# An antibody Fv against a PIN domain-containing protein

The site on this PIN domain-containing protein is mostly helical, and it mixes acidic side chains with aliphatic and aromatic ones. A binder has to cover the nonpolar patches while leaving the neighboring carboxylates either in water or paired with polar partners.

Target sequence: MQQLLVSDANIVIDLEAGNLLELFFKLPYQFITPDILFEEELKAQHTHLLKLGLVLYTLNEESMIYAFELKQKNDPTSLNDLFCLSLARQERCSLLTGDRALRKVAGVEAVQTNGTIWILE

Starting antibody Fv: VH: EVKLVESGGGLVQPGGSLKLSCAASGIDLDEYVMSWVRQTPEKRLEWVAYITSYTGKTYYPDTVKGRFTISRDNAKNSLYLQMSSLRSEDTAMYYCARVLLSVKSLFVMDVWGAGTTVTVSS VL: DIQMTQSPSSLSASLGGKVTITCKASQDIFNVLAWYQHKPGKGPRLLIQYAGELQPDIPSRFTGSGSGRDYSFSISNLEPEDIAIYYCLQGLRGGTFGGGTQLEIK

Predicted structure:
Amino acid sequence: MQQLLVSDANIVIDLEAGNLLELFFKLPYQFITPDILFEEELKAQHTHLLKLGLVLYTLNEESMIYAFELKQKNDPTSLNDLFCLSLARQERCSLLTGDRALRKVAGVEAVQTNGTIWILE
Amino acid sequence: EVKLVESGGGLVQPGGSLKLSCAASGIDLDEYVMSWVRQTPEKRLEWVAYITSYTGKTYYPDTVKGRFTISRDNAKNSLYLQMSSLRSEDTAMYYCARVLLSVKSLFVMDVWGAGTTVTVSS
Amino acid sequence: DIQMTQSPSSLSASLGGKVTITCKASQDIFNVLAWYQHKPGKGPRLLIQYAGELQPDIPSRFTGSGSGRDYSFSISNLEPEDIAIYYCLQGLRGGTFGGGTQLEIK
């Protein structure tokens, strides 16, 4: 079973700007993201990510509630970023993000995070 | 215009199986989250299956998990619900629906078919 | 699981009048709540999402409000075509519908 990693939108956008998308998707991981994040932030310009290997997951009811509750405590962090954190918790896998605020929230919630540089090493 | 047309309902004995179909026009089903929802004889509405856009991951409530399977055929632009081990409480009108997926709507459905009736009775 | 308690189960009102239907959630649903109209022989029709946002082409005499656990739906200037069953839905994954309200017009 391939190890799952949740990618937020910023990771994907940064990798595309650096021409690293194809290398990223060749790594030995299954990259996942919330379907709602894809619909809101990626579908219009980034549907090719699905052909590269990005897989859409959905949050269950408990995970949705968890994300909304975190939003009330962490107002500057976007709901879509908190959906990514919640998906990582739901699937018991790591969250890829470069956002310091999100990494701090993930640390409080005991969700492991890694940045782009870590995974390309 | 978007249209969803269900078919395949009928009378079946307890323990039996039935496959429902939903033919779509005006949209490509692959691009949308799709759902099956049923209305019981008591007029309660219940979600019974969900399939994600593109990658096609499937989700079910505990009441039907292991007995129902949602799938789609992109070439035929059709959604299916394979039902097995049917029980009397599965008697309902079954609807195919498109899910609006946004931070405000989440699992809210904007386009529905007219339904197909399943009756599970001896 | 989130429970949705919809009240009343039925009601009767006069043409041109106003009715109000309520839904109460067992926990906060963060305004992720929709209202549907359902007539025989048709699929449900989405009227309102996010507790109060009207869908395109839905008359403004349909209104929704609420927050937290407590939500309301009202129809003013009742017309004969408003005879239907009305449902709330909490839209978190999977979703839970209220028990429905049968509206009659006398």

All structures and changes in binding described here come from calculation, not experiment. Binder residues are marked VH or VL, and numbering runs sequentially along each chain instead of following an antibody scheme. Each trial makes one replacement in the best design so far.

## CDR-H1 and CDR-H2

Q: In the starting design, VH L29 of CDR-H1 makes no lasting contact with the target. What does VH L29I do?

A: The variant is predicted to bind more tightly, and the replacement is carried forward. The isoleucine also stays off the target, although VH F107 in CDR-H3 now rests against target M64. A small shift in the loops is possible, but the contacts at VH position 29 do not explain the gain.

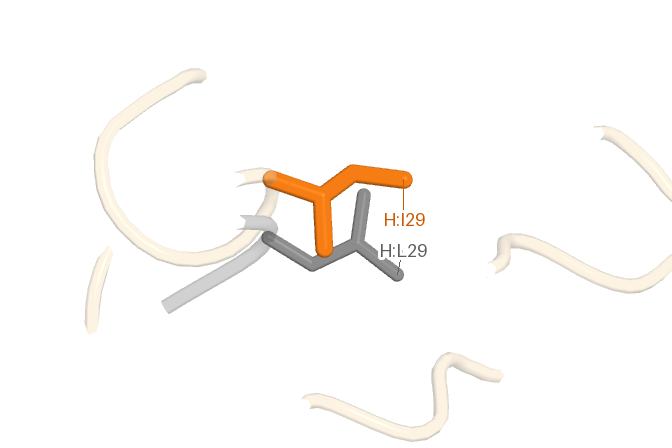
VH L29I is shown with the old side chain in gray and the new one in orange; target residues, blue in other close-ups, are too distant to be drawn. Each close-up shows one of several predicted models, with close polar atoms joined by dashes; the description keeps to bonds found in a majority of the models.

Q: VH V33, also in CDR-H1, has no steady partner on the target. How does VH V33Y compare with the best design so far?

A: Predicted affinity is higher, so the tyrosine stays. It lies against target D35 and forms a hydrogen bond with it. The longer side chain probably spans a gap that valine cannot, bringing a hydroxyl donor to an acidic residue.

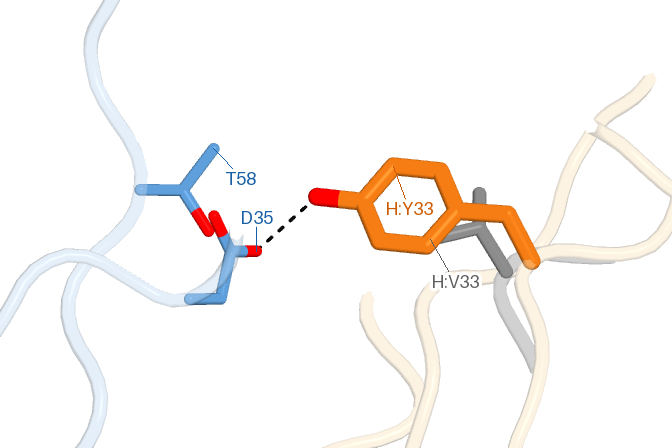
VH V33Y is shown with target D35 and T58.

Q: VH S53 in CDR-H2 does not consistently touch the target. What follows from VH S53T?

A: The calculation disfavors it, and serine remains. Threonine only grazes target E39. Its extra methyl group may crowd the loop or the nearby carboxylate without adding a useful interaction, though so faint a contact leaves the cause uncertain.

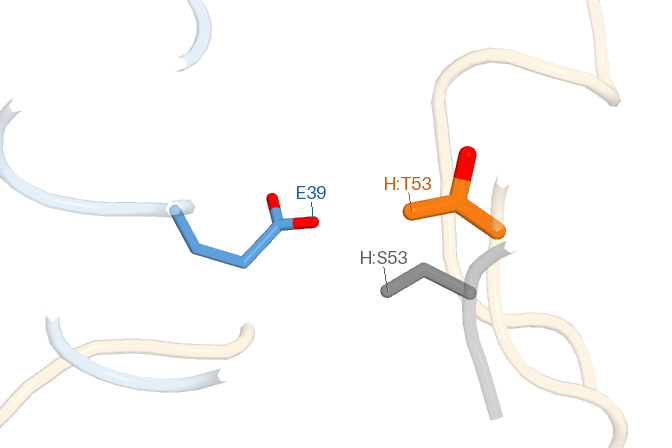
VH S53T is shown with target E39.

Q: VH Y33 lies against target D35 and hydrogen-bonds to it. What happens with VH Y33M?

A: This design is predicted to bind more weakly, and tyrosine is retained. Methionine loses the hydrogen bond and scarcely reaches target D35. Since both valine and methionine fall behind tyrosine, the position seems to reward the hydroxyl-bearing ring more than nonpolar bulk alone.

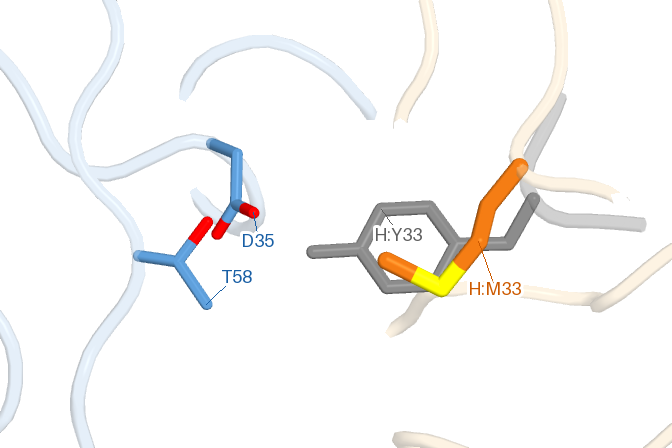
VH Y33M is shown with target D35 and T58.

## CDR-H3 and neighboring CDR-H2

Q: VH F107 in CDR-H3 rests against target M64. How does VH F107R fare?

A: It is favored by the calculation and joins the best design so far. Arginine merely brushes target M64, so closer packing does not account for the result. A plausible reason is longer-range attraction between its positive charge and the acidic site.

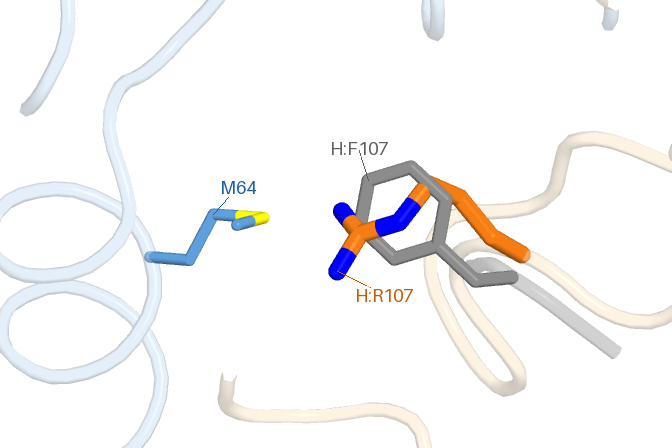
VH F107R is shown with target M64.

Q: VH L101 in CDR-H3 sits against target D35, I36 and E39. What is the effect of VH L101R?

A: Predicted affinity is lower, and leucine keeps its place. Arginine forms a salt bridge with target D35 and still touches I36 and E39. Elsewhere, VH E31 gains contact with target K43, but VH V103 loses contact with target I36. Fitting a long, charged side chain here may disturb the loop's nonpolar packing and cost more in lost hydration than the salt bridge repays.

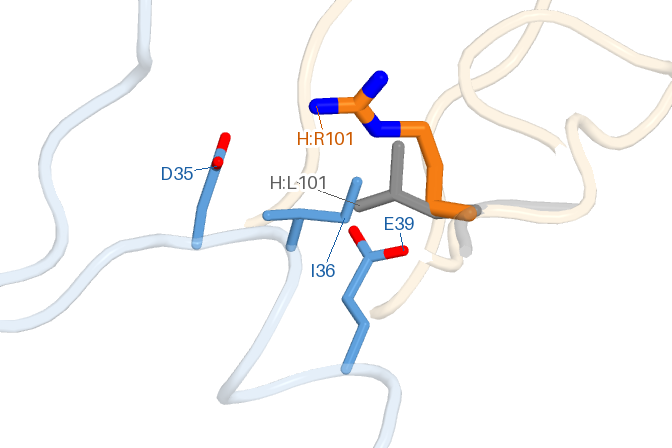
VH L101R is shown with target D35, I36 and E39.

Q: VH L106 in CDR-H3 meets a hydrophobic cluster of target M64, F68 and F83. What does VH L106I do?

A: Predicted affinity is about the same, and the replacement is not adopted. Isoleucine keeps target M64 and F83 but no longer reaches F68. VH S102 gains contact with target E40, while VH V103 loses its packing against target I36 and E40. The cluster appears to accept either aliphatic shape, with no net benefit from the rearrangement.

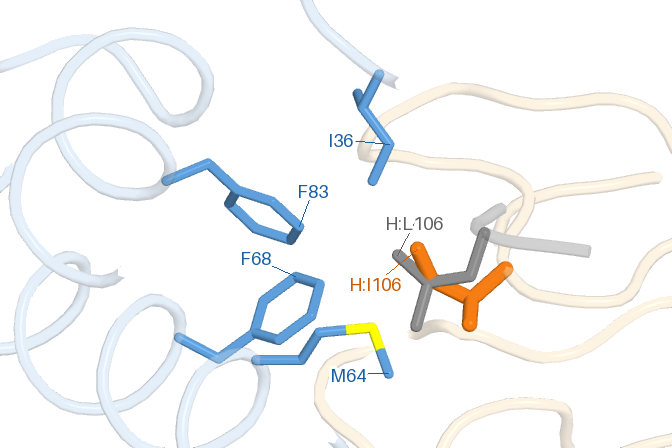
VH L106I is shown with target I36, M64, F68 and F83.

Q: VH Y54 in CDR-H2 lies against target F38, L50 and L56. How does VH Y54R compare?

A: The calculation has no clear preference, so tyrosine stays. Arginine retains target L50 and L56, gives up F38 and makes a salt bridge with E39. VH R107 also pairs with target E61, and VL D28 hydrogen-bonds to target Q72, while VH L101 loses contact with target D35. The new polar interactions may roughly offset the lost packing.

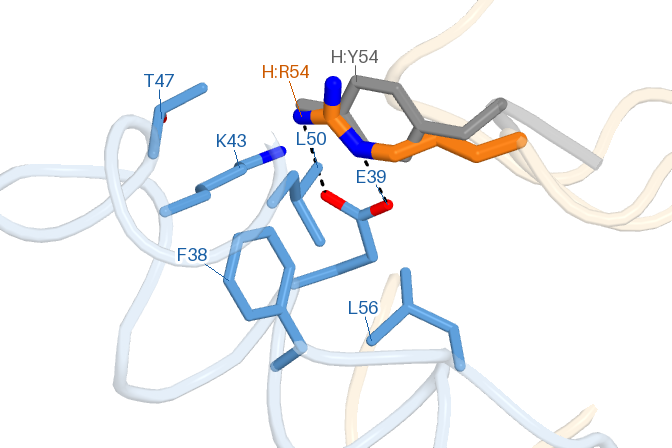
VH Y54R is shown with target F38, E39, K43, T47, L50 and L56.

Q: VH S102 in CDR-H3 makes only glancing contact with target I36 and E40. What comes of VH S102Y?

A: The variant is predicted to bind more weakly and is set aside. Tyrosine presses against target E39 and E40, and VH E31 gains contact with target K43, but VH V103 separates from target I36. The ring may screen two carboxylates from water without compensating them. The lost contact is unlikely to be the whole reason, since VH L106I loses it too with no clear penalty.

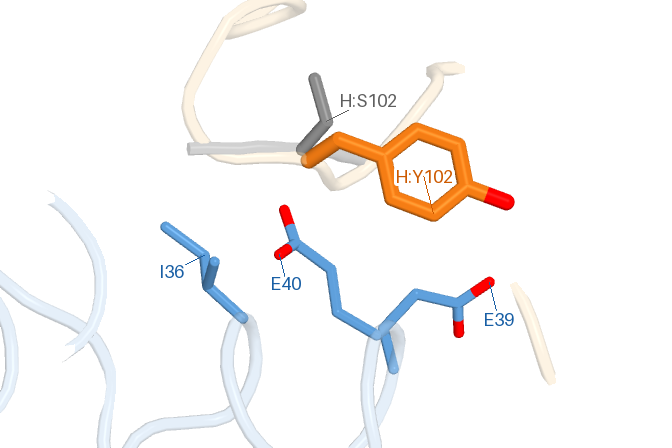
VH S102Y is shown with target I36, E39 and E40.

Q: VH V108 in CDR-H3 makes no lasting contact with the target. What does VH V108R do?

A: Predicted affinity is higher, and this arginine is carried forward. It has no steady target partner either, so direct contacts offer no explanation. The added positive charge may suit the acidic surface from a distance, or the replacement may influence the shape of the loop.

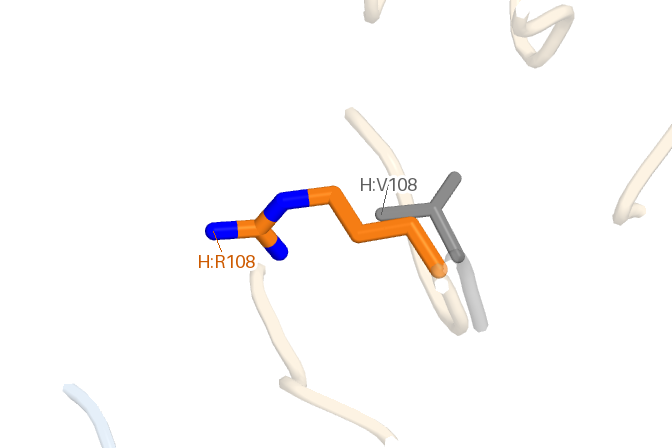
VH V108R is shown, with no target residue near enough to be drawn.

Q: VH V99, at the start of CDR-H3, also lacks a steady target contact. How does VH V99T fare?

A: Predicted binding is essentially unchanged, and valine remains. Threonine likewise stays clear of the target. The two side chains are similar in size and branching, which probably lets the loop accommodate either.

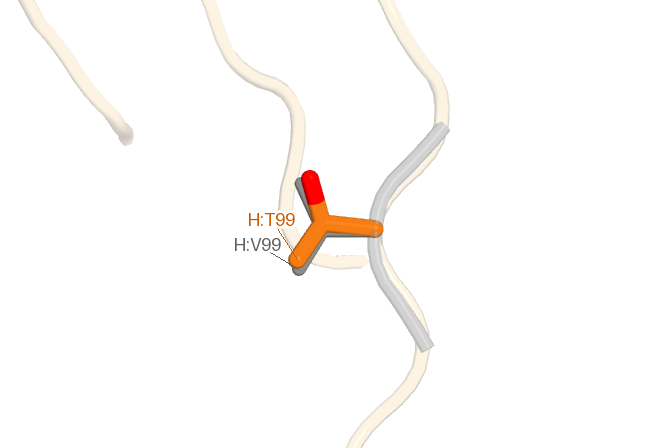
VH V99T is shown, with no target residue near enough to be drawn.

## CDR-L3 and CDR-H3

Q: VL R93 in CDR-L3 touches target E61 and I65 and forms a salt bridge with E61. What is the effect of VL R93E?

A: The replacement is disfavored by the calculation, so arginine is kept. Glutamate still touches target E61, but now two negative charges sit close together. Contact with target I65 disappears both here and at VL L92, and VH Y54 loses target K43. Turning an attraction into a repulsion is the likeliest cause.

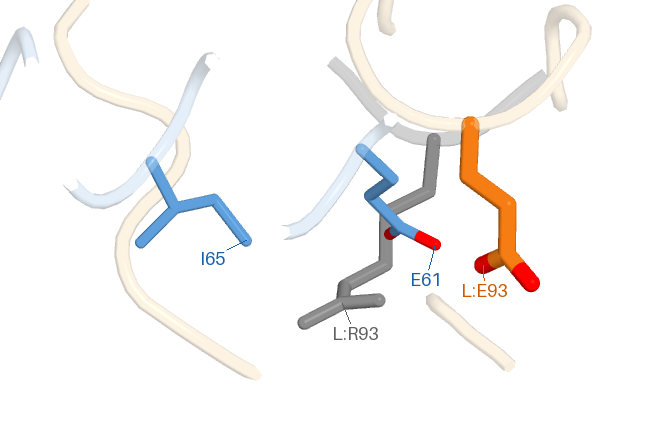
VL R93E is shown with target E61 and I65.

Q: VH R107 only brushes target M64, and it now has VH R108 beside it. What happens when VH R107F restores the original residue?

A: The design is predicted to bind more weakly, and arginine stays. Phenylalanine finds no steady target contact in this setting. VH Y54 loses target K43, and VH L101 loses its backbone hydrogen bond to target E39. The result agrees with the earlier trial at this position and suggests that arginine helps indirectly, through charge or loop positioning, even with another arginine next to it.

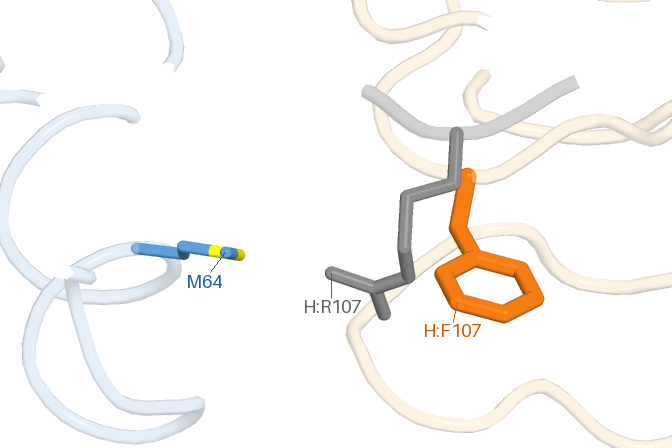
VH R107F is shown with target M64.

Q: VH L101 now sits against target I36 and E39, with a backbone hydrogen bond to E39. What does VH L101I do?

A: Predicted affinity is lower, so leucine is retained. Isoleucine touches the same two residues but lacks the hydrogen bond. Branching closer to the backbone may shift the main chain. With arginine also disfavored, this position seems to depend on the particular shape of leucine.

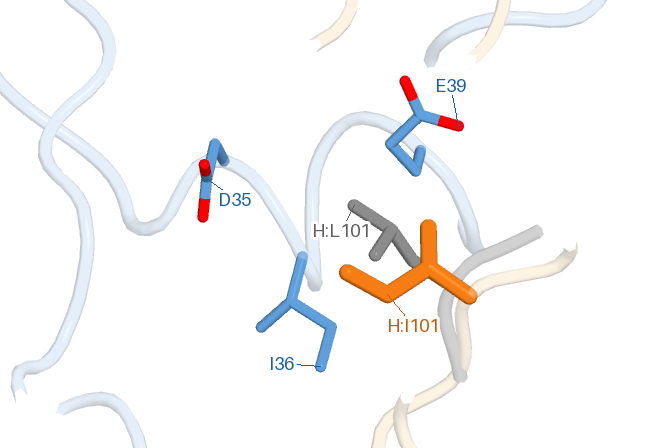
VH L101I is shown with target D35, I36 and E39.

## The whole interface

The best design overall carries VH L29I, V33Y, F107R and V108R, with VL unchanged. It is predicted to bind far more tightly than the starting design, and its interface is modelled with confidence.

Final sequence: VH: EVKLVESGGGLVQPGGSLKLSCAASGIDIDEYYMSWVRQTPEKRLEWVAYITSYTGKTYYPDTVKGRFTISRDNAKNSLYLQMSSLRSEDTAMYYCARVLLSVKSLRRMDVWGAGTTVTVSS VL: DIQMTQSPSSLSASLGGKVTITCKASQDIFNVLAWYQHKPGKGPRLLIQYAGELQPDIPSRFTGSGSGRDYSFSISNLEPEDIAIYYCLQGLRGGTFGGGTQLEIK

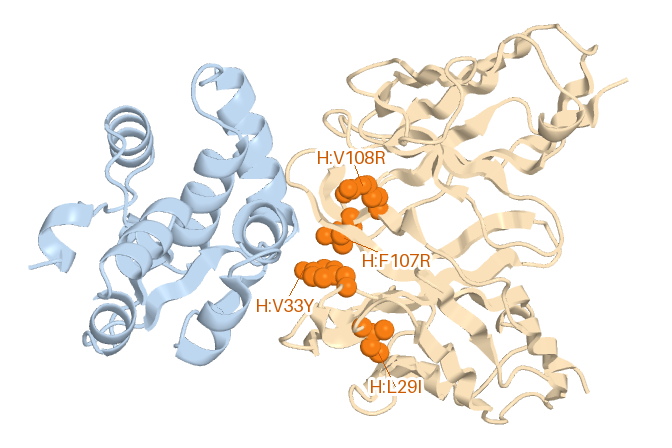
The final complex is shown with the target in pale blue, the binder in pale orange and the side chains that differ from the start as orange spheres.

Around target D35 to E40, the predictions favor a tyrosine at VH 33 that hydrogen-bonds to D35, and a leucine at VH 101. VH L101 and V103 both cover target I36 while making backbone hydrogen bonds to target E39 and E40, respectively. Nearby, VH Y54 covers target F38, L50 and L56, and arginine does about as well in its place.

On the other side of the site, VH 106 accepts leucine or isoleucine against target M64 and F83, and target E61 favors arginine over glutamate at VL 93. VL F30, V32 and L92 surround target F68 in the model, although they, like VH V103, are never varied. Arginine at VH 107 and 108 and isoleucine at VH 29 are favored despite little or no direct contact.

The predictions argue against a negative charge facing target E61, against enlarging the serines to threonine at VH 53 or tyrosine at VH 102, and against arginine or isoleucine at VH 101. Overall, they favor well-fitted nonpolar side chains and hydrogen bonds where the surfaces meet, with added positive charge at the edge of the interface.